# Designing a minibinder against the flagellar secretion chaperone FliS

Target, FliS from Pseudomonadota: MNGLQAYQRVNTQTSIVDADPHKLIQLLYDGALERINMAKARMQAKDFEGKGRLISKTMEIVGGLRSFLDFEKGGELAERLETLYDYMERTLFEANRYNDAAKLDEVARLLRQIKEGWDGIRGEVLSGQQAAV

Starting binder: VSDDRESIAELERRFDESDDPEVSRRYIERAKEAADEAAERRGLPPFYYWAASSPRFIRLIQRVASGLDPRRRRRRRRRA

Modelled complex:
């Protein structure tokens, strides 16, 4: 393209660059799901402080995912994801306040559905089909 | 030190081990930065953008979000 010219794209990337953009987001989904499972275990053990910390960390991950949204380029997808993430944050807050394991299960179910969809497009992300342009 | 910004692996470890919300915030921000940098290095748009270009992903998210609509939740209960 314009400015391209001179540089001669140097592909000096190392194995650390295998940290692909798709994997980095998978880690956030998996991290949230792991913390929900741990929070349920802490709730059963009556470790309400430990449970609260884990739920708060989960809410921070969901809030981060929500902050990644680009409404100008993402359009309706971004609006739908915002609705889902907002609902999850509210539901996590209630689960924490009332020690409600069923609300944790509901958030986990939604996260798994989103993660399954995210995992399903991994091939499209990593193919680099758009790199030709 | 200029290198403390780069260690996403170290931030991931601290994220797993720490309940400090600042550690979580820094890890999450670094993960977003790394994802955008990796997309740029591959000549791809920011990762959320091409996810928005995937019809499969869009349809899945629309279906999941529709499950929160009170009208659709009532329909699902009645049909289930």
């Amino acid at each position: 393209m314009n400015g391209l010219q001179a540089y001669q794209r140097v592909n000096t990337q190392t194995s650390i660059v295998d940290a692909d953009p798709h994997k980095l987001i998978q880690l956030l989904y998996d991290g949230a799901l792991e913390r929900i499972n741990m929070a349920k275990a802490r709730m059963q053990a009556k470790d309400f402080e430990g449970k609260g910390r884990l739920i708060s960390k989960t809410m921070e991950i969901v809030g981060g995912l929500r902050s990644f949204l680009d409404f100008e380029k993402g359009g309706e997808l971004a609006e739908r994801l915002e609705t889902l993430y907002d609902y999850m944050e509210r539901t996590l807050f209630e689960a924490n306040r009332y020690n409600d394991a069923a609300k944790l299960d509901e958030v986990a179910r939604l996260l798994r559905q989103i993660k399954e969809g995210w995992d399903g497009i991994r091939g499209e992300v990593l193919s680099g089909q758009q790199a030709a342009v | 030190v200029s290198d403390d910004r780069e260690s996403i692996a170290e931030l991931e470890r601290r994220f797993d081990e720490s309940d400090d919300p600042e550690v979580s915030r820094r890890y999450i921000e670094r993960a977003k930065e790394a994802a955008d940098e990796a997309a740029e290095r591959r000549g791809l748009p920011p990762f959320y953008y091409w996810a928005a270009s995937s019809p499969r992903f869009i349809r899945l998210i629309q279906r999941v979000a529709s499950g929160l609509d009170p009208r659709r939740r009532r329909r699902r209960r009645r049909r289930a």

Every structure and binding outcome here is a computer prediction, and none has been measured in the laboratory.

## The binder's fourth helix and N-terminal end

Our first mutant combines V64L and S66D, and it scores above the starting design. Binder Leu64 rests against the target's Leu84 and Gln113, as valine did, while Asp66 brings a negative charge just within reach of target Arg80. A fuller fit or charge attraction could explain the gain. This mutant becomes the template, the design we build on and compare against.

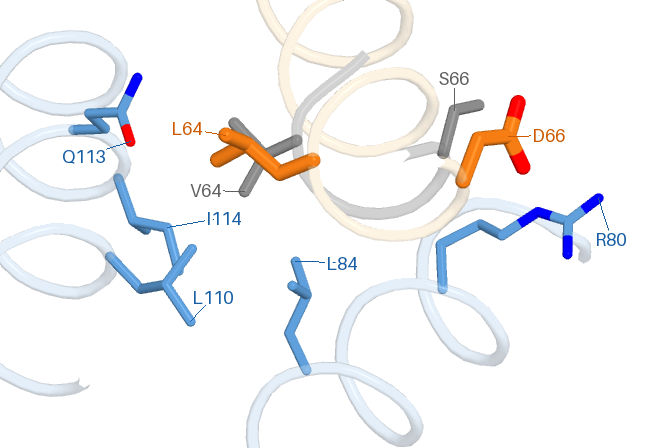
V64L and S66D near target Arg80, Leu84 and Gln113, with old side chains gray, new ones orange and target residues blue. Throughout, dashed lines are the polar contacts of just the one model drawn; the description keeps to bonds found in a majority of the models.

Next comes A9F, in the first helix, which ranks level with the template. Alanine grazes target Thr12, whereas the ring lies against target Val17. That nonpolar contact brings no net gain, so we keep alanine.

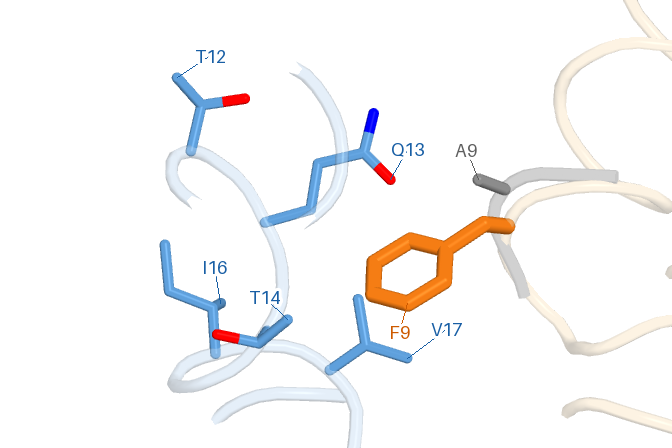
A9F beside target Thr12 and Val17.

R5V with A9T is predicted to be harmless. Binder position 5, in the opening loop, has no lasting contact with either side chain, and Thr9 only brushes target Gln13. Neither seems to carry much load, and the template stays.

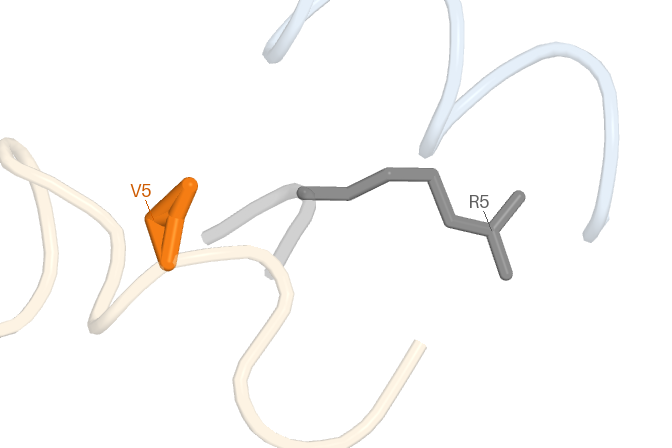
R5V, with the old binder laid onto the new pose and no target residue close enough to draw.

## The hydrophobic contacts and their neighbors

In the third helix, F47L scores about the same as the template. The binder's phenylalanine lies against target Ile25, Phe68 and Trp118; the smaller leucine holds none of them, and the pose shifts. The contacts don't explain why this costs so little. We retain Phe47.

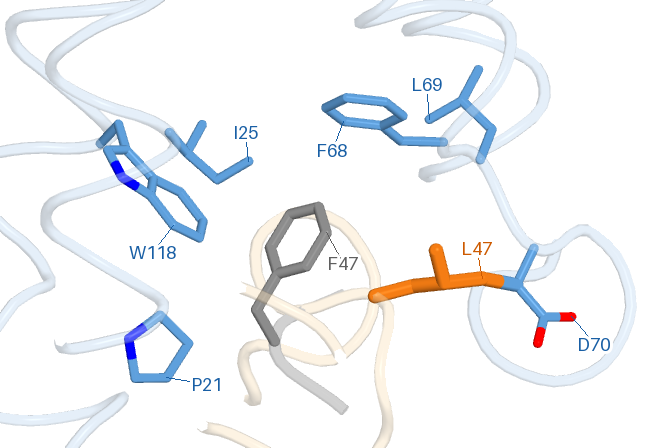
F47L near target Ile25, Phe68 and Trp118.

Pairing R5M with A65K leaves the ranking essentially unchanged. Binder Met5 finds no steady partner. In the fourth helix, Lys65 keeps alanine's contacts with target Arg80 and Leu84 and adds Thr83, so there appears to be room for a long side chain. Neither change is kept.

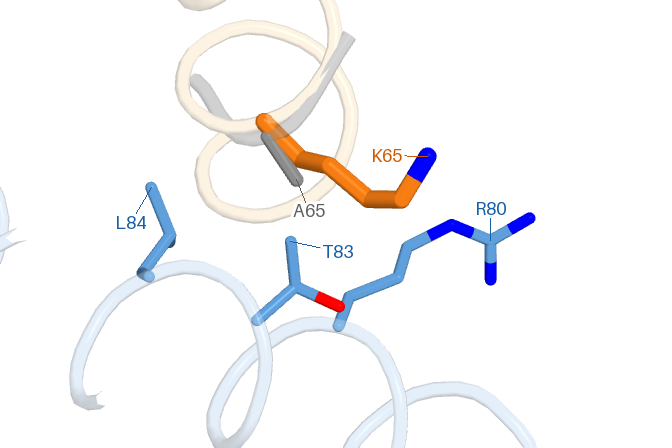
A65K beside target Arg80, Thr83 and Leu84.

The mutant with I28R and F57I ranks far lower, and its placement on the target becomes uncertain. In the template, binder Ile28 in the second helix meets target Glu60, Gly64 and Phe68, while Phe57 in the fourth nestles among target Leu77, Gly117, Trp118 and Ile121. Putting a charge into one snug site and removing a ring from the other could each do damage. We can't separate them, and drop both.

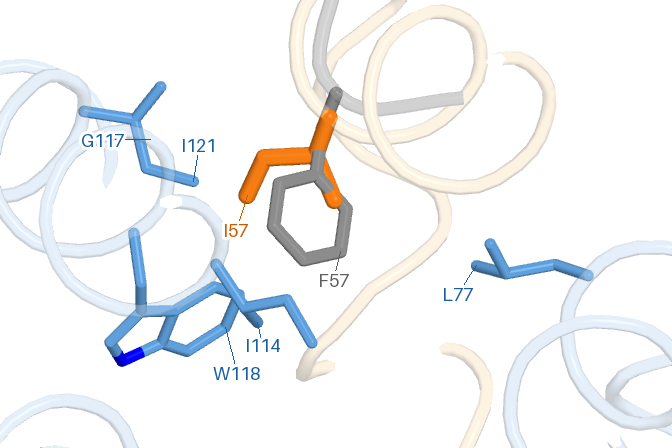
F57I among target Leu77, Gly117, Trp118 and Ile121.

E12R together with L64V scores on a par with the template, which stays. In the first helix, binder position 12 trades a salt bridge with target Arg35 for packing against target Leu27. Val64 still touches the target's Leu84 and Gln113. This suggests leucine isn't essential at 64, although the changes could offset each other.

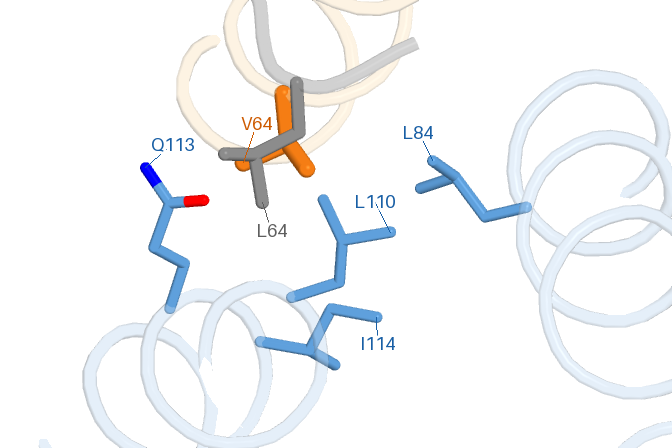
L64V beside target Leu84 and Gln113.

F15E, also in the first helix, is predicted to impair binding and is set aside. The binder's ring packs against target Arg35, Lys57 and Ile61. Glutamate forms salt bridges with Arg35 and Lys57 and keeps the backbone hydrogen bond to Lys57, but loses the packing. Arginine and lysine have long, greasy stems, and covering those along with Ile61 seems worth more than pairing with their charged tips.

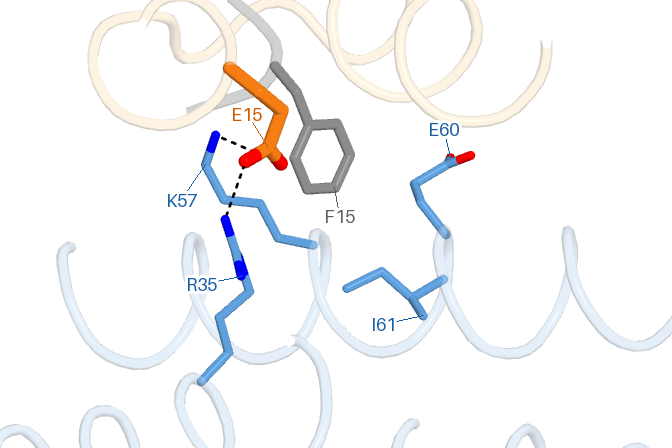
F15E near target Arg35, Lys57 and Ile61.

With E6Q and L68I, predicted binding holds steady. Binder position 6 gives up only a glancing touch on target Ile16. At the end of the fourth helix, Ile68 covers target Thr83, Leu84 and Tyr87 just as leucine does, so either shape seems to fit. We carry neither change forward.

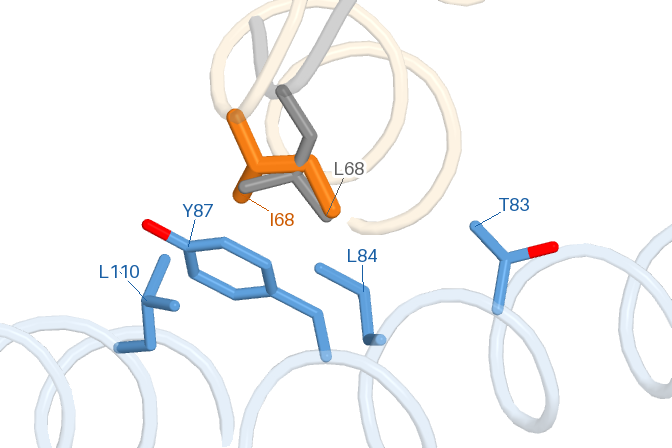
L68I against target Thr83, Leu84 and Tyr87.

Two aromatic changes in that helix, I58F and L64Y, score below the template and are discarded. Binder Phe58 adds target Glu76 to its contact with Leu77, but neighboring Phe57 loses its own hold on Leu77. Tyr64 keeps target Gln113 and loses Leu84. Either ring may be too bulky for close packing.

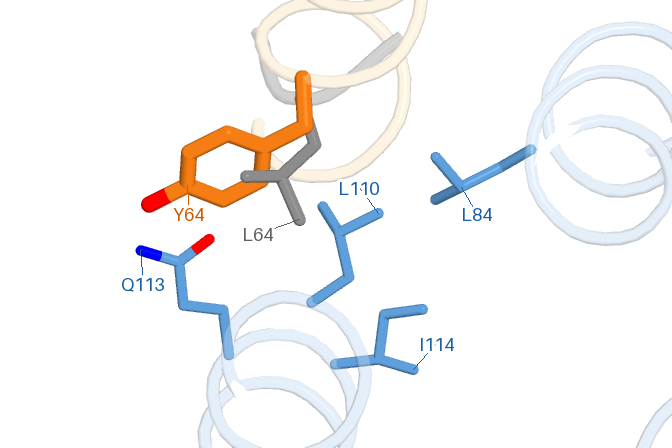
L64Y near target Leu84 and Gln113.

Q62A ranks alongside the template and is not adopted. The binder's glutamine only skims target Glu76 and Arg80, and alanine settles against Arg80, so the amide apparently contributes little.

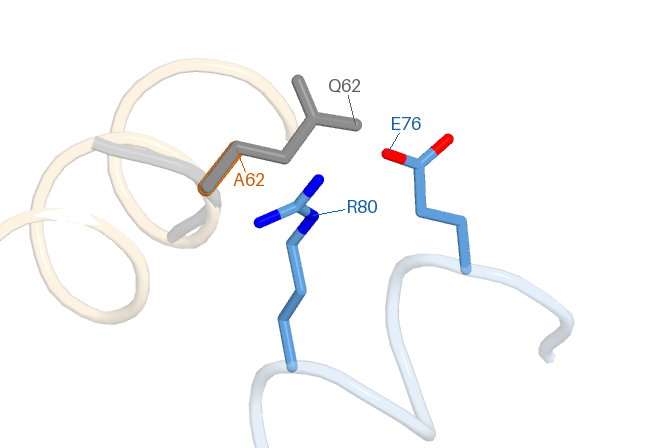
Q62A beside target Glu76 and Arg80.

## The second helix and its surroundings

K32L is predicted to improve binding. The binder's lysine rests only on target Phe68, whereas leucine also reaches target Leu28, Gly64 and Leu65. This patch is nonpolar, so a branched hydrocarbon probably suits it better than a charged chain. Binder Ile28 gives up some packing, while binder Asp4 and Glu6 gain backbone hydrogen bonds to target Ser15 and Ile16. This is our new template.

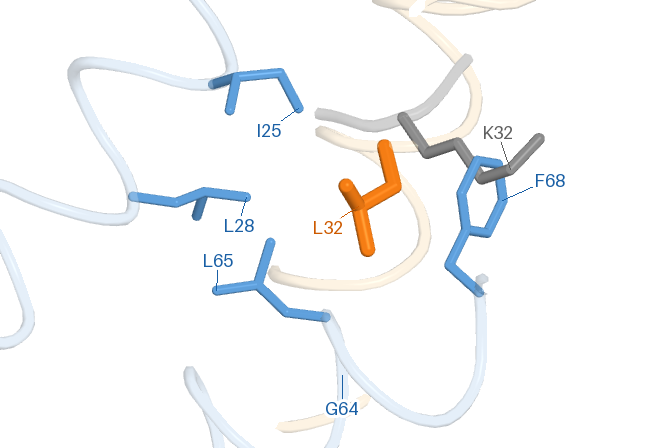
K32L among target Leu28, Gly64, Leu65 and Phe68.

P21V with R42N, at opposite ends of the second helix, ranks lower and is dropped. Binder position 21 grazes target Glu60 either way. Arg42, however, hydrogen-bonds to the backbone of target Ala19 and leans on target Pro21, and the shorter asparagine does neither. Lost reach is a plausible cause, though removing the binder's proline may matter too.

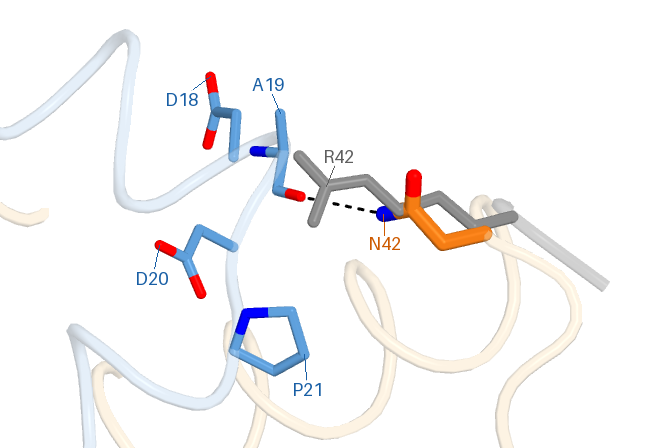
R42N near target Ala19 and Pro21.

The pair S24Y and S54Q is predicted to be harmful, so the template stands. Binder Tyr24 packs against target Lys57 and Glu60 but loses serine's hydrogen bond to Lys57. In the loop before the fourth helix, Gln54 keeps target Ile121 but loses the hydrogen bond to Glu124. Small hydroxyl groups may fit these sites better.

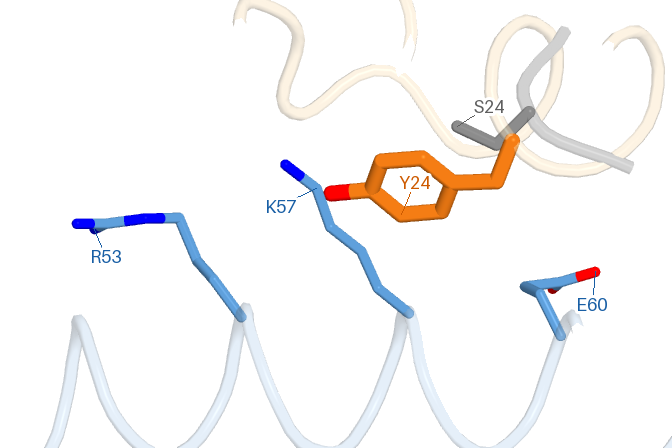
S24Y beside target Lys57 and Glu60.

S18Y, in the loop before the second helix, scores below the template and is not kept. The backbone hydrogen bond to target Lys57 survives, but binder Asp4 and Glu6 lose their grip on target Ser15, Ile16 and Val17. The local contacts don't explain this; perhaps the ring disturbs how the first helix sits.

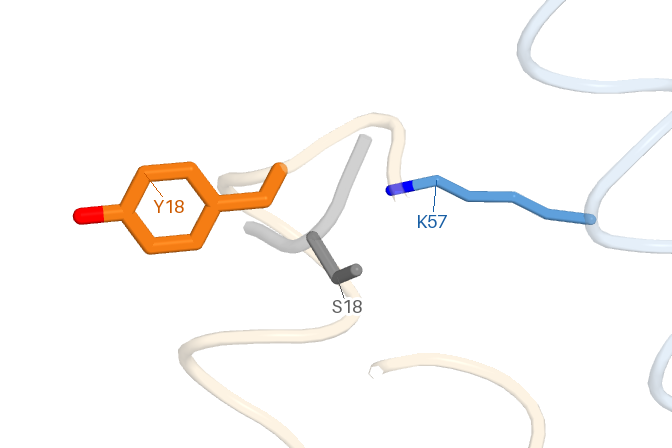
S18Y beside target Lys57.

Late in the second helix, R41W also ranks lower, and we retain arginine. It only brushes target Val17, yet tryptophan finds no steady contact at all, and binder Ile8 slips off target Thr12. A flexible polar chain may suit this edge better than a rigid ring.

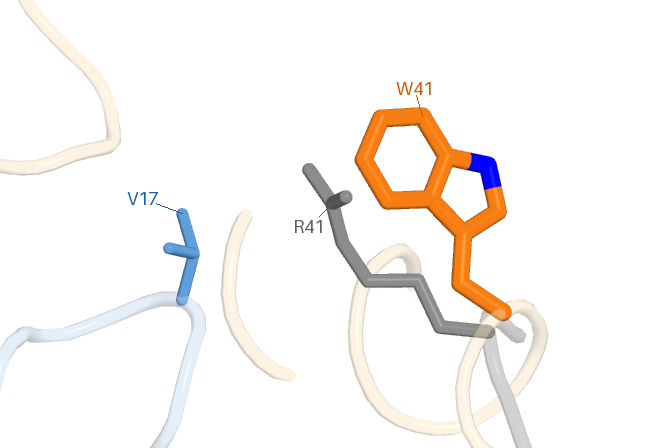
R41W near target Val17.

## Polar contacts around the rim

Y49E with A65S is predicted to be helpful, and this mutant becomes the template. In the binder's third helix, tyrosine's packing on target Lys73 gives way to a faint contact from the oppositely charged glutamate. Ser65 keeps alanine's packing on target Arg80 and Leu84 and adds a hydrogen bond to Arg80. Elsewhere, binder Glu29 gains one to target Ser67. Either change could be responsible.

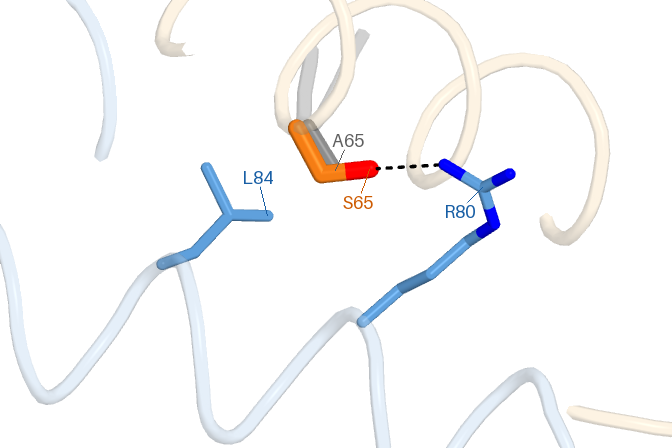
A65S beside target Arg80 and Leu84.

S24A with G67E scores below that template and is not adopted. Binder Ala24 still touches target Glu60 but cannot make serine's hydrogen bonds to Lys57 and Glu60. In the fourth helix, Glu67 only just reaches target Arg109, where glycine had no partner. Both mutants that replace Ser24 rank lower, which suggests its hydroxyl matters, though each includes a second change.

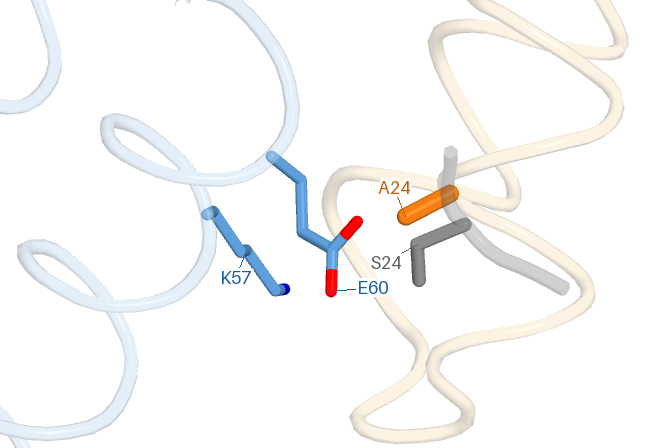
S24A near target Lys57 and Glu60.

## What FliS wants from a binder

The best design carries K32L, Y49E, V64L, A65S and S66D. It ranks far higher than the starting binder, with a confidently predicted interface.

Final binder: VSDDRESIAELERRFDESDDPEVSRRYIERALEAADEAAERRGLPPFYEWAASSPRFIRLIQRLSDGLDPRRRRRRRRRA

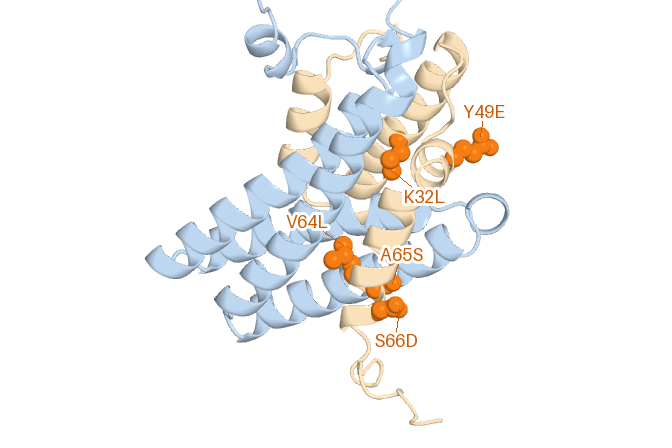
The final complex, with the target pale blue, the binder pale orange and side chains that differ from the start as orange spheres.

The predictions favor well-fitted nonpolar side chains at the heart of the interface. The clearest cases are binder Phe15, over target Ile61 and the stems of Arg35 and Lys57, and binder Leu32, on the patch around target Leu28, Leu65 and Phe68. Binder Ile28 and Phe57 look worth preserving, although they are only changed together. Along target Leu84, aliphatic residues suit binder positions 64 and 68.

Around that core, the predictions favor polar groups of the right length: binder Ser24 by target Lys57 and Glu60, binder Arg42 reaching the target's backbone, and binder Ser65 and Asp66 facing target Arg80. All of that evidence comes from paired changes. Binder positions 5, 9 and 62 tolerate the replacements tried.

The changes to avoid, by these predictions, are trading the ring at binder position 15 for a negative charge, combining arginine at 28 with isoleucine at 57, and adding bulky aromatics at 18, at 41, or at 58 and 64 together.